# Side-chain replacements in a nanobody against a bacterial PIN domain protein

The surface that the nanobody covers is mostly helical, with a short piece of loop, and mixes charged, polar and hydrophobic side chains. It belongs to the target, a putative PIN domain protein from bacteria.

Target sequence: MLLYLDTCCFNRPFDEQAQVKIRLETEAKLHIQQLILEGKYKLAWSYVLDYENNLNPYVERQSRILQWKNIAKKTCNEAESILQEVEKLQKLGLKVVDSLHIACAMYLQCAYIITTDTGMLNKNVPKITVVNPIDFVRKESAA

Starting nanobody: QVQLQESGGGLVQPGGSLRLSCAASGTYFSVLDMGWYRQAPGKERELVASITGFGLTYYAESVEGRFTISRDNVKNTLYLQMNSLKPEDTAMYYCRDEDLGSWGQGTQVTVSS

In silico complex, binder last:
Amino acid sequence: MLLYLDTCCFNRPFDEQAQVKIRLETEAKLHIQQLILEGKYKLAWSYVLDYENNLNPYVERQSRILQWKNIAKKTCNEAESILQEVEKLQKLGLKVVDSLHIACAMYLQCAYIITTDTGMLNKNVPKITVVNPIDFVRKESAA
Amino acid sequence: QVQLQESGGGLVQPGGSLRLSCAASGTYFSVLDMGWYRQAPGKERELVASITGFGLTYYAESVEGRFTISRDNVKNTLYLQMNSLKPEDTAMYYCRDEDLGSWGQGTQVTVSS
Repeated sequence: MLLYLDTCCFNRPFDEQAQVKIRLETEAKLHIQQLILEGKYKLAWSYVLDYENNLNPYVERQSRILQWKNIAKKTCNEAESILQEVEKLQKLGLKVVDSLHIACAMYLQCAYIITTDTGMLNKNVPKITVVNPIDFVRKESAA
Repeated sequence: QVQLQESGGGLVQPGGSLRLSCAASGTYFSVLDMGWYRQAPGKERELVASITGFGLTYYAESVEGRFTISRDNVKNTLYLQMNSLKPEDTAMYYCRDEDLGSWGQGTQVTVSS
């Protein structure tokens, strides 16, 4: 099963960990990343993730996130079909960057997009499942 | 949550060596960025060294070349090898989980002739 992790899944807003929601989301992100390292899920990567990581002002964080690219099983670059899908997604009211992430995940045939971005979560995007890290872990941990 | 327990501190002569250990309990250890910090009496706690889950390391200038941070993801243990110890290295040493902000209780290192 191929997962697409939005940029927020690699960030750790450390000073905000006192908020219960943010702490729970961070623990869920760590669990998903652990499952990827154990081989239960495969990681997707995209030029859009590269673009956003290159904007990170903290070189240490940029380098840490880039290490995740090295274990990705499928990667995509810009393609005409991706850009065409972005146009359709923007008509749903999605921001350009969010539309690019979703279009890349569709192109790579990912099962899920994992994100904490409410703009992406709140839109009814056809053909792919957009899910919060907490909800993903709950579904996959049901015994 | 991760629980952290340091060990390996003690009294050592200048020029000597010590190896600190930090046992981590809980899940996620292999994904966590980890760090060693120290606090000398009357000073602020300072970063000594850090290591990512993938093994990328950083060292404070004051310890570079003398200290080596490492990790064992099978044993869920973080290490700090301290060589060529100086009296200025005397401090309480703490391990930290850099993702969730958990601290150990610390282990004392005293470098004295």

Residues are numbered sequentially along each chain, not by an antibody scheme. The structures and binding effects below are computed estimates, presumably sensible ones, and none has been measured.

Initially, the binder's CDR1 lies against target residues Leu30 to Gln34 and reaches Arg64, CDR2 meets Leu37, Gln67, Trp68 and Ile71, and CDR3 touches Arg12, Thr26, Glu27, Leu30 and Arg64. Each step alters the baseline, meaning the best design so far, and is compared with it. Replacements are always in the binder.

## Step 1: p.Thr52Asp

With p.Thr52Asp in CDR2, computed binding goes up. Thr52 hydrogen-bonds to the target's Gln67, whereas Asp52 rests against its Arg64. Binder Ser50 gains a hydrogen bond to that arginine and Leu56 reaches target Ser63, although binder Asp99 loses its salt bridge to Arg64. Binder Val31 also trades target Trp68 for Leu37. A negative charge beside the positive arginine plausibly explains the gain, and Asp52 enters the baseline.

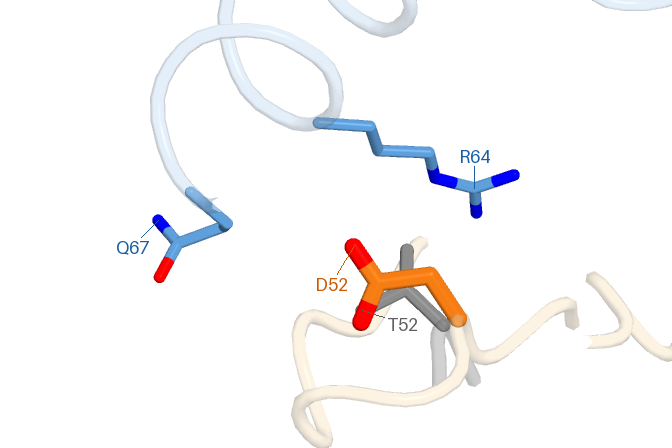
Close-up of p.Thr52Asp, with the old side chain in gray, the new one in orange and target residues Arg64 and Gln67 in blue. Each close-up shows one of several predicted models, with close polar atoms joined by dashes; the discussion ignores those that don't recur across predictions.

## Step 2: p.Phe54Asn

The CDR2 replacement p.Phe54Asn sends computed binding sharply down. Phe54 lies against the target's Leu37, Gln67 and Trp68, a largely hydrophobic patch that a small polar amide is probably unable to cover. The variant cannot be placed reliably on the target, so its new contacts are unknown. Phe54 stays.

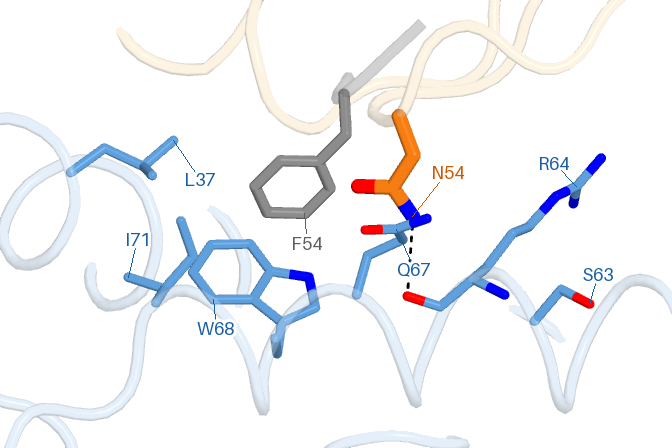
Position 54 in p.Phe54Asn, with target Leu37, Ser63, Arg64, Gln67, Trp68 and Ile71.

## Step 3: p.Val31Ala

Computed binding rises with p.Val31Ala in CDR1. Valine touches target Leu30, Gln33, Gln34 and Leu37. Alanine keeps only the packing against Gln33, but its backbone hydrogen-bonds to Gln34, which binder Tyr28 now touches too. The smaller side chain may let the loop settle closer to the helix. Ala31 is carried forward.

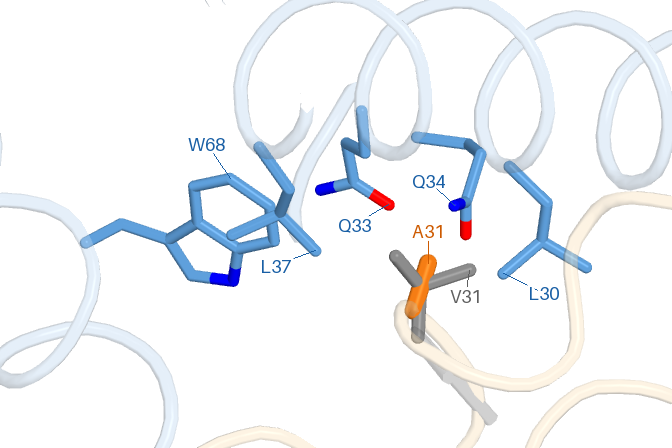
The p.Val31Ala site, with target Leu30, Gln33, Gln34, Leu37 and Trp68.

## Step 4: p.Phe54Met

Under p.Phe54Met, computed binding goes down steeply. The phenylalanine's contacts with target Leu37, Gln67, Trp68 and Ile71 give way to a complex too uncertain to interpret. Methionine is hydrophobic but flexible, so this result and the asparagine one together suggest that the patch needs a broad, rigid ring. The baseline keeps Phe54.

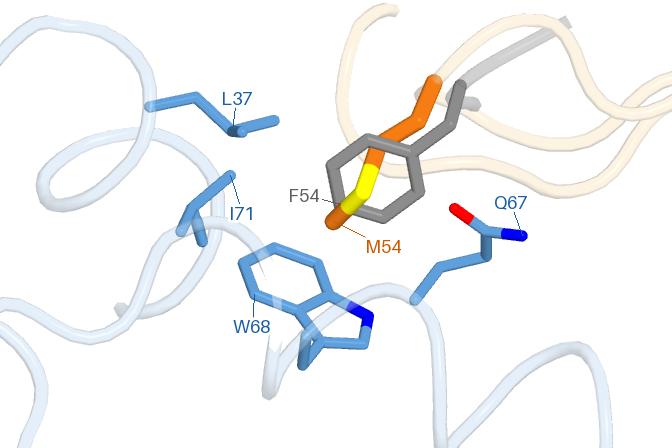
View of p.Phe54Met beside target Leu37, Gln67, Trp68 and Ile71.

## Step 5: p.Tyr28Thr and p.Ala31Val

Combining p.Tyr28Thr and p.Ala31Val in CDR1 lowers computed binding. Tyr28 hydrogen-bonds to target Glu27 and lies against Leu30 and Gln34, while the shorter threonine reaches only Leu30. Val31 recovers its earlier packing but lacks the backbone bond to target Gln34. Step 3 suggests that valine contributes to the decline, and threonine's share is unknown. Neither is kept.

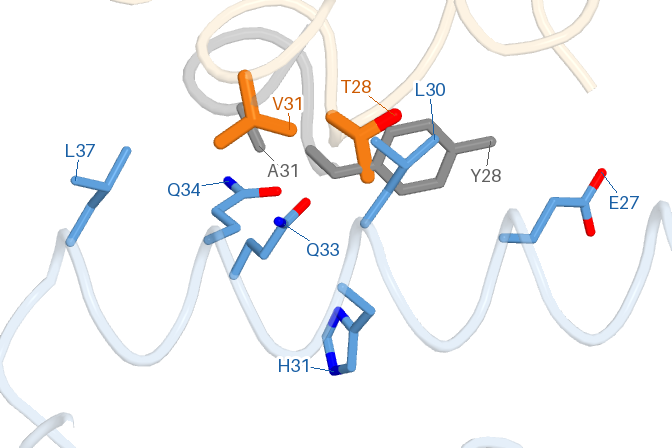
The pair p.Tyr28Thr and p.Ala31Val, with target Glu27, Leu30, His31, Gln33, Gln34 and Leu37.

## Step 6: p.Asp33Glu and p.Tyr58Leu

Computed binding goes up when p.Asp33Glu in CDR1 accompanies p.Tyr58Leu in CDR2. Asp33 pairs only with the target's Arg64. Glutamate, longer by a methylene group, forms salt bridges with Arg12, Arg61 and Arg64, though it also approaches the target's negative Glu60. Position 58 stays peripheral, grazing Glu60 as tyrosine and both Glu60 and Arg64 as leucine. The backbone of binder Leu56 gains a hydrogen bond to Arg64.

Longer reach into the arginine cluster is a plausible explanation, but this step cannot separate the two replacements. Both join the baseline.

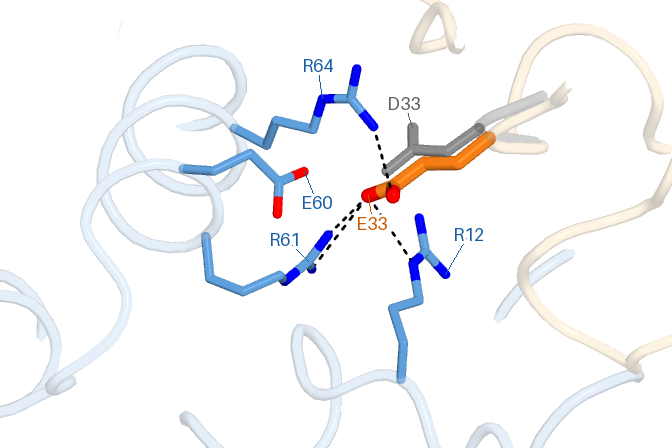
Close-up of p.Asp33Glu among target Arg12, Glu60, Arg61 and Arg64.

## Step 7: p.Ile51Val

After p.Ile51Val in CDR2, computed binding holds about level. Both residues merely brush the target's Arg64, so removing a methyl group presumably changes little at the interface. Ile51 remains.

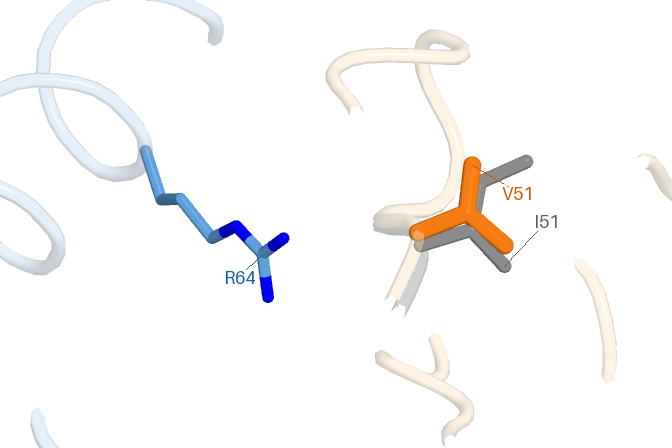
The p.Ile51Val site next to target Arg64.

## Step 8: p.Tyr28Leu and p.Asp99Gly

Together, p.Tyr28Leu in CDR1 and p.Asp99Gly in CDR3 bring computed binding far down. Leu28 retains the contact with target His31 but loses tyrosine's packing on Leu30 and Gln34 and its hydrogen bond to Glu27. Asp99 rests on target Leu30, whereas glycine only skims that residue and others nearby. Binder Gln1 also loses a backbone bond to Glu27, and binder Arg96 comes close to the like-charged target Arg12.

Thinner coverage of the helix or a more flexible CDR3 could be responsible. Both replacements are discarded.

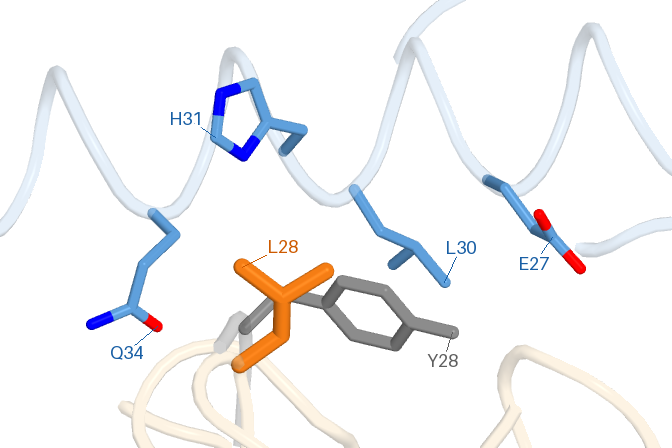
View of p.Tyr28Leu against target Glu27, Leu30, His31 and Gln34.

## Step 9: p.Tyr28Arg and p.Ser30Phe

The CDR1 pair p.Tyr28Arg and p.Ser30Phe produces a large drop in computed binding. Arg28 preserves tyrosine's packing, forms a salt bridge with target Glu27 and hydrogen-bonds to target His31. Phe30 lies against target Gln34, Leu37 and Glu38, but lacks the backbone bond that Ser30 makes to Gln34.

These mostly favorable-looking contacts do not explain so large a fall. The lost backbone bond may contribute, but neither replacement is isolated. The baseline is unchanged.

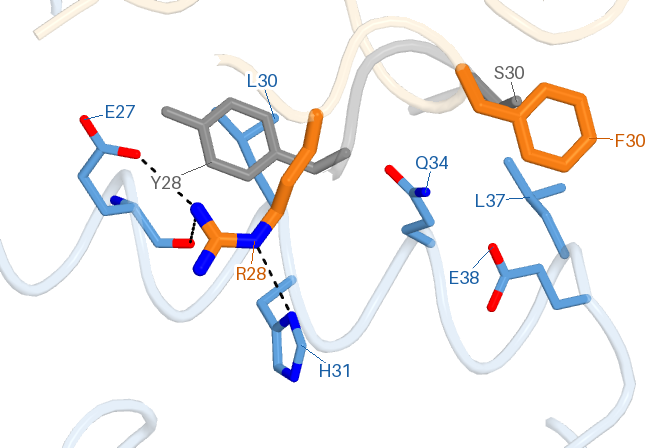
The pair p.Tyr28Arg and p.Ser30Phe, with target Glu27, Leu30, His31, Gln34, Leu37 and Glu38.

## Step 10: p.Glu33Asp

On its own, p.Glu33Asp takes computed binding down. Aspartate still pairs with the target's Arg64 but no longer reaches Arg12 or Arg61, and binder Leu56 loses its backbone bond to Arg64. Because Leu58 is present in both designs, this comparison isolates a benefit of glutamate. The charge is identical, so length is the likely reason. Glu33 is retained.

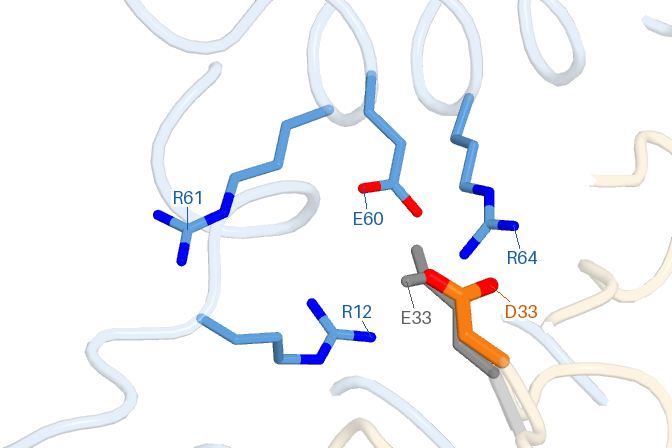
Position 33 in p.Glu33Asp, with target Arg12, Glu60, Arg61 and Arg64.

## Step 11: p.Leu56Pro

Computed binding falls heavily with p.Leu56Pro in CDR2. Leucine lies against target Ser63 and Arg64 and bonds to the arginine through its backbone, while proline holds no stable contact with the target. Binder Glu33 also loses its salt bridge to Arg61. Proline restricts the backbone and lacks an amide hydrogen, so it may reshape the loop. Leu56 stays.

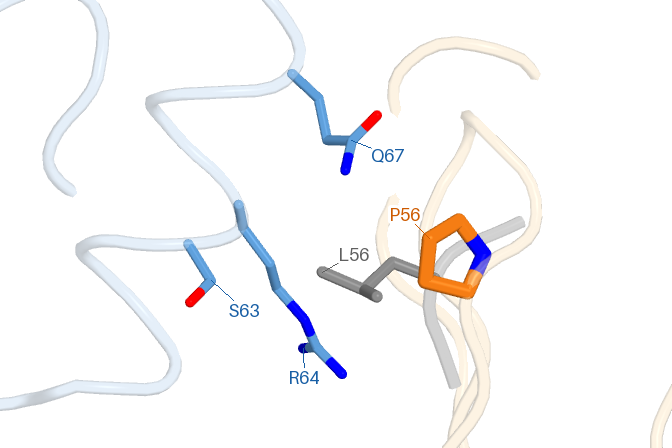
Close-up of p.Leu56Pro near target Ser63, Arg64 and Gln67.

## Step 12: p.Phe29Tyr and p.Asp99Asn

With p.Phe29Tyr in CDR1 and p.Asp99Asn in CDR3, computed binding goes up. Position 29 only grazes target Gln34 before and after, and position 99 remains against target Leu30. Elsewhere, binder Glu33 adds packing on Arg64, and binder Leu56 on Gln67, but the same additions appear in steps 8 and 9 and explain little.

Asp99 has no salt bridge left by this stage, so a neutral amide may sit more comfortably against the leucine. The gain cannot be assigned to either replacement, and both are adopted.

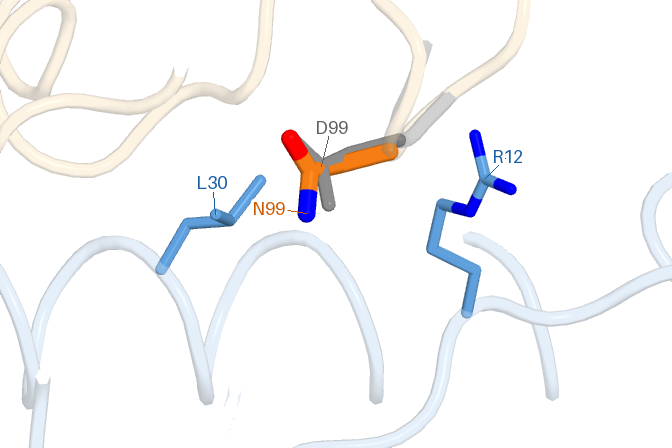
The p.Asp99Asn site, with target Arg12 and Leu30.

## Step 13: p.Ser30Thr and p.Ser50Asp

Pairing p.Ser30Thr in CDR1 with p.Ser50Asp in CDR2 drives computed binding a long way down. Thr30 touches target Leu37 but lacks serine's backbone bond to Gln34. Ser50 hydrogen-bonds to target Arg64, whereas Asp50 forms salt bridges with Arg12 and Arg64. Binder Tyr28 loses its hold on target Glu27, Leu30 and His31, and binder Tyr29 takes over the latter two.

CDR1 appears to shift, perhaps at a cost that the new salt bridges cannot repay. Either replacement could be the cause, and neither is kept.

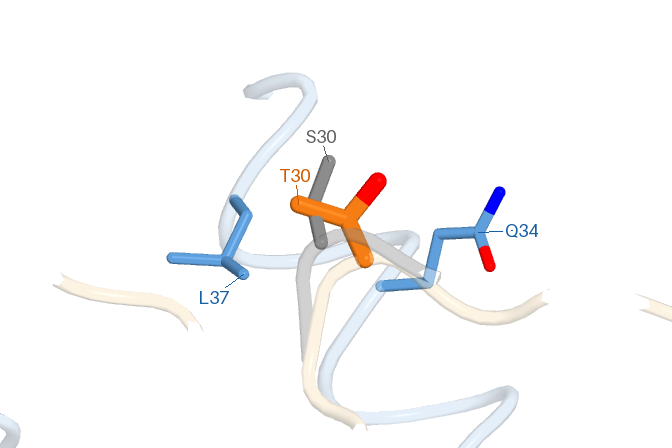
View of p.Ser30Thr beside target Gln34 and Leu37.

## Step 14: p.Thr27His and p.Tyr28Glu

Computed binding goes down drastically under p.Thr27His and p.Tyr28Glu in CDR1. In the baseline, Thr27 only brushes target His31 and Gln34, while Tyr28 covers both, along with Leu30, and bonds to Glu27. The variant yields no dependable arrangement on the target. Losing the ring and placing a negative charge near target Glu27 could account for this, although histidine may also contribute. The baseline stands.

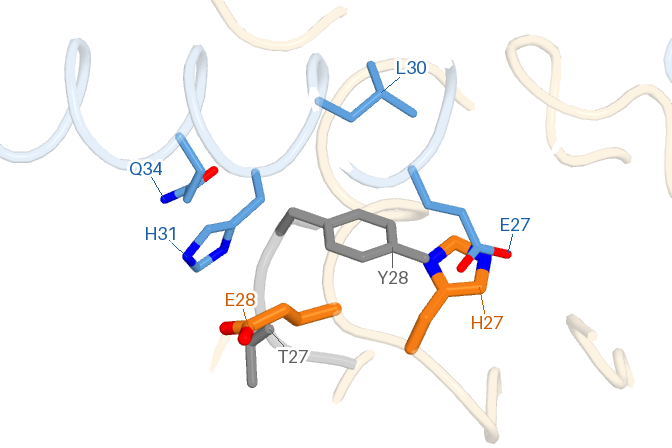
The pair p.Thr27His and p.Tyr28Glu, with target Glu27, Leu30, His31 and Gln34.

## Step 15: p.Asp52Leu

The CDR2 replacement p.Asp52Leu cuts computed binding severely. In this baseline, Asp52 both rests against the target's Arg64 and forms a salt bridge with it. With leucine, the binder's position becomes too uncertain to describe. Read alongside step 1, this suggests that the site favors a negative partner for the arginine and tolerates a hydrophobic one poorly. Asp52 remains.

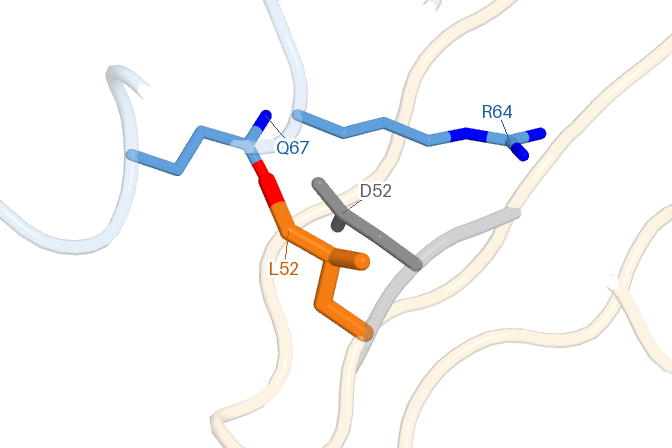
Position 52 in p.Asp52Leu, with target Arg64 and Gln67.

## The resulting design

The best design overall is the baseline reached in step 12, carrying p.Phe29Tyr, p.Val31Ala, p.Asp33Glu, p.Thr52Asp, p.Tyr58Leu and p.Asp99Asn. Its computed binding is far above that of the starting nanobody, and its interface is modelled with confidence.

Final nanobody: QVQLQESGGGLVQPGGSLRLSCAASGTYYSALEMGWYRQAPGKERELVASIDGFGLTLYAESVEGRFTISRDNVKNTLYLQMNSLKPEDTAMYYCRDENLGSWGQGTQVTVSS

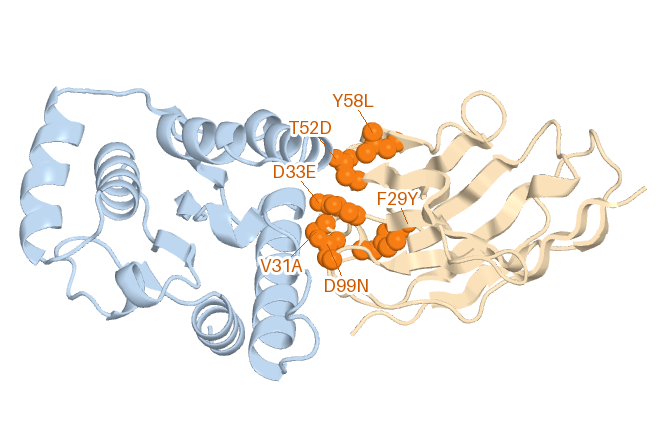
The whole final complex, with the target in pale blue, the binder in pale orange and the side chains that differ from the start as orange spheres.

## What this target wants from a binder

Around the target's Arg64, the predictions favor well-placed acidic side chains: aspartate at binder position 52 and the longer glutamate at 33, which pairs with Arg61 in the final model. Binder Ser50 and the backbone of Leu56 supply hydrogen bonds to Arg64. On the patch formed by target Leu37, Gln67, Trp68 and Ile71, they favor phenylalanine at 54, probably for its ring.

Along the helix bearing target Glu27, Leu30, His31 and Gln34, the favored binder has Tyr28 for packing and hydrogen bonding, with small residues, Ser30 and Ala31, whose backbones bond to Gln34. The evidence for Tyr28 and Ser30 comes only from paired replacements. Binder Leu32, Asn99 and Leu100 complete the cover over target Leu30.

The predictions argue against asparagine or methionine at binder position 54, leucine at 52, proline at 56, valine at 31 and aspartate at 33. They also discourage adding salt bridges or packing at the expense of CDR1's backbone bonds to the target's Gln34.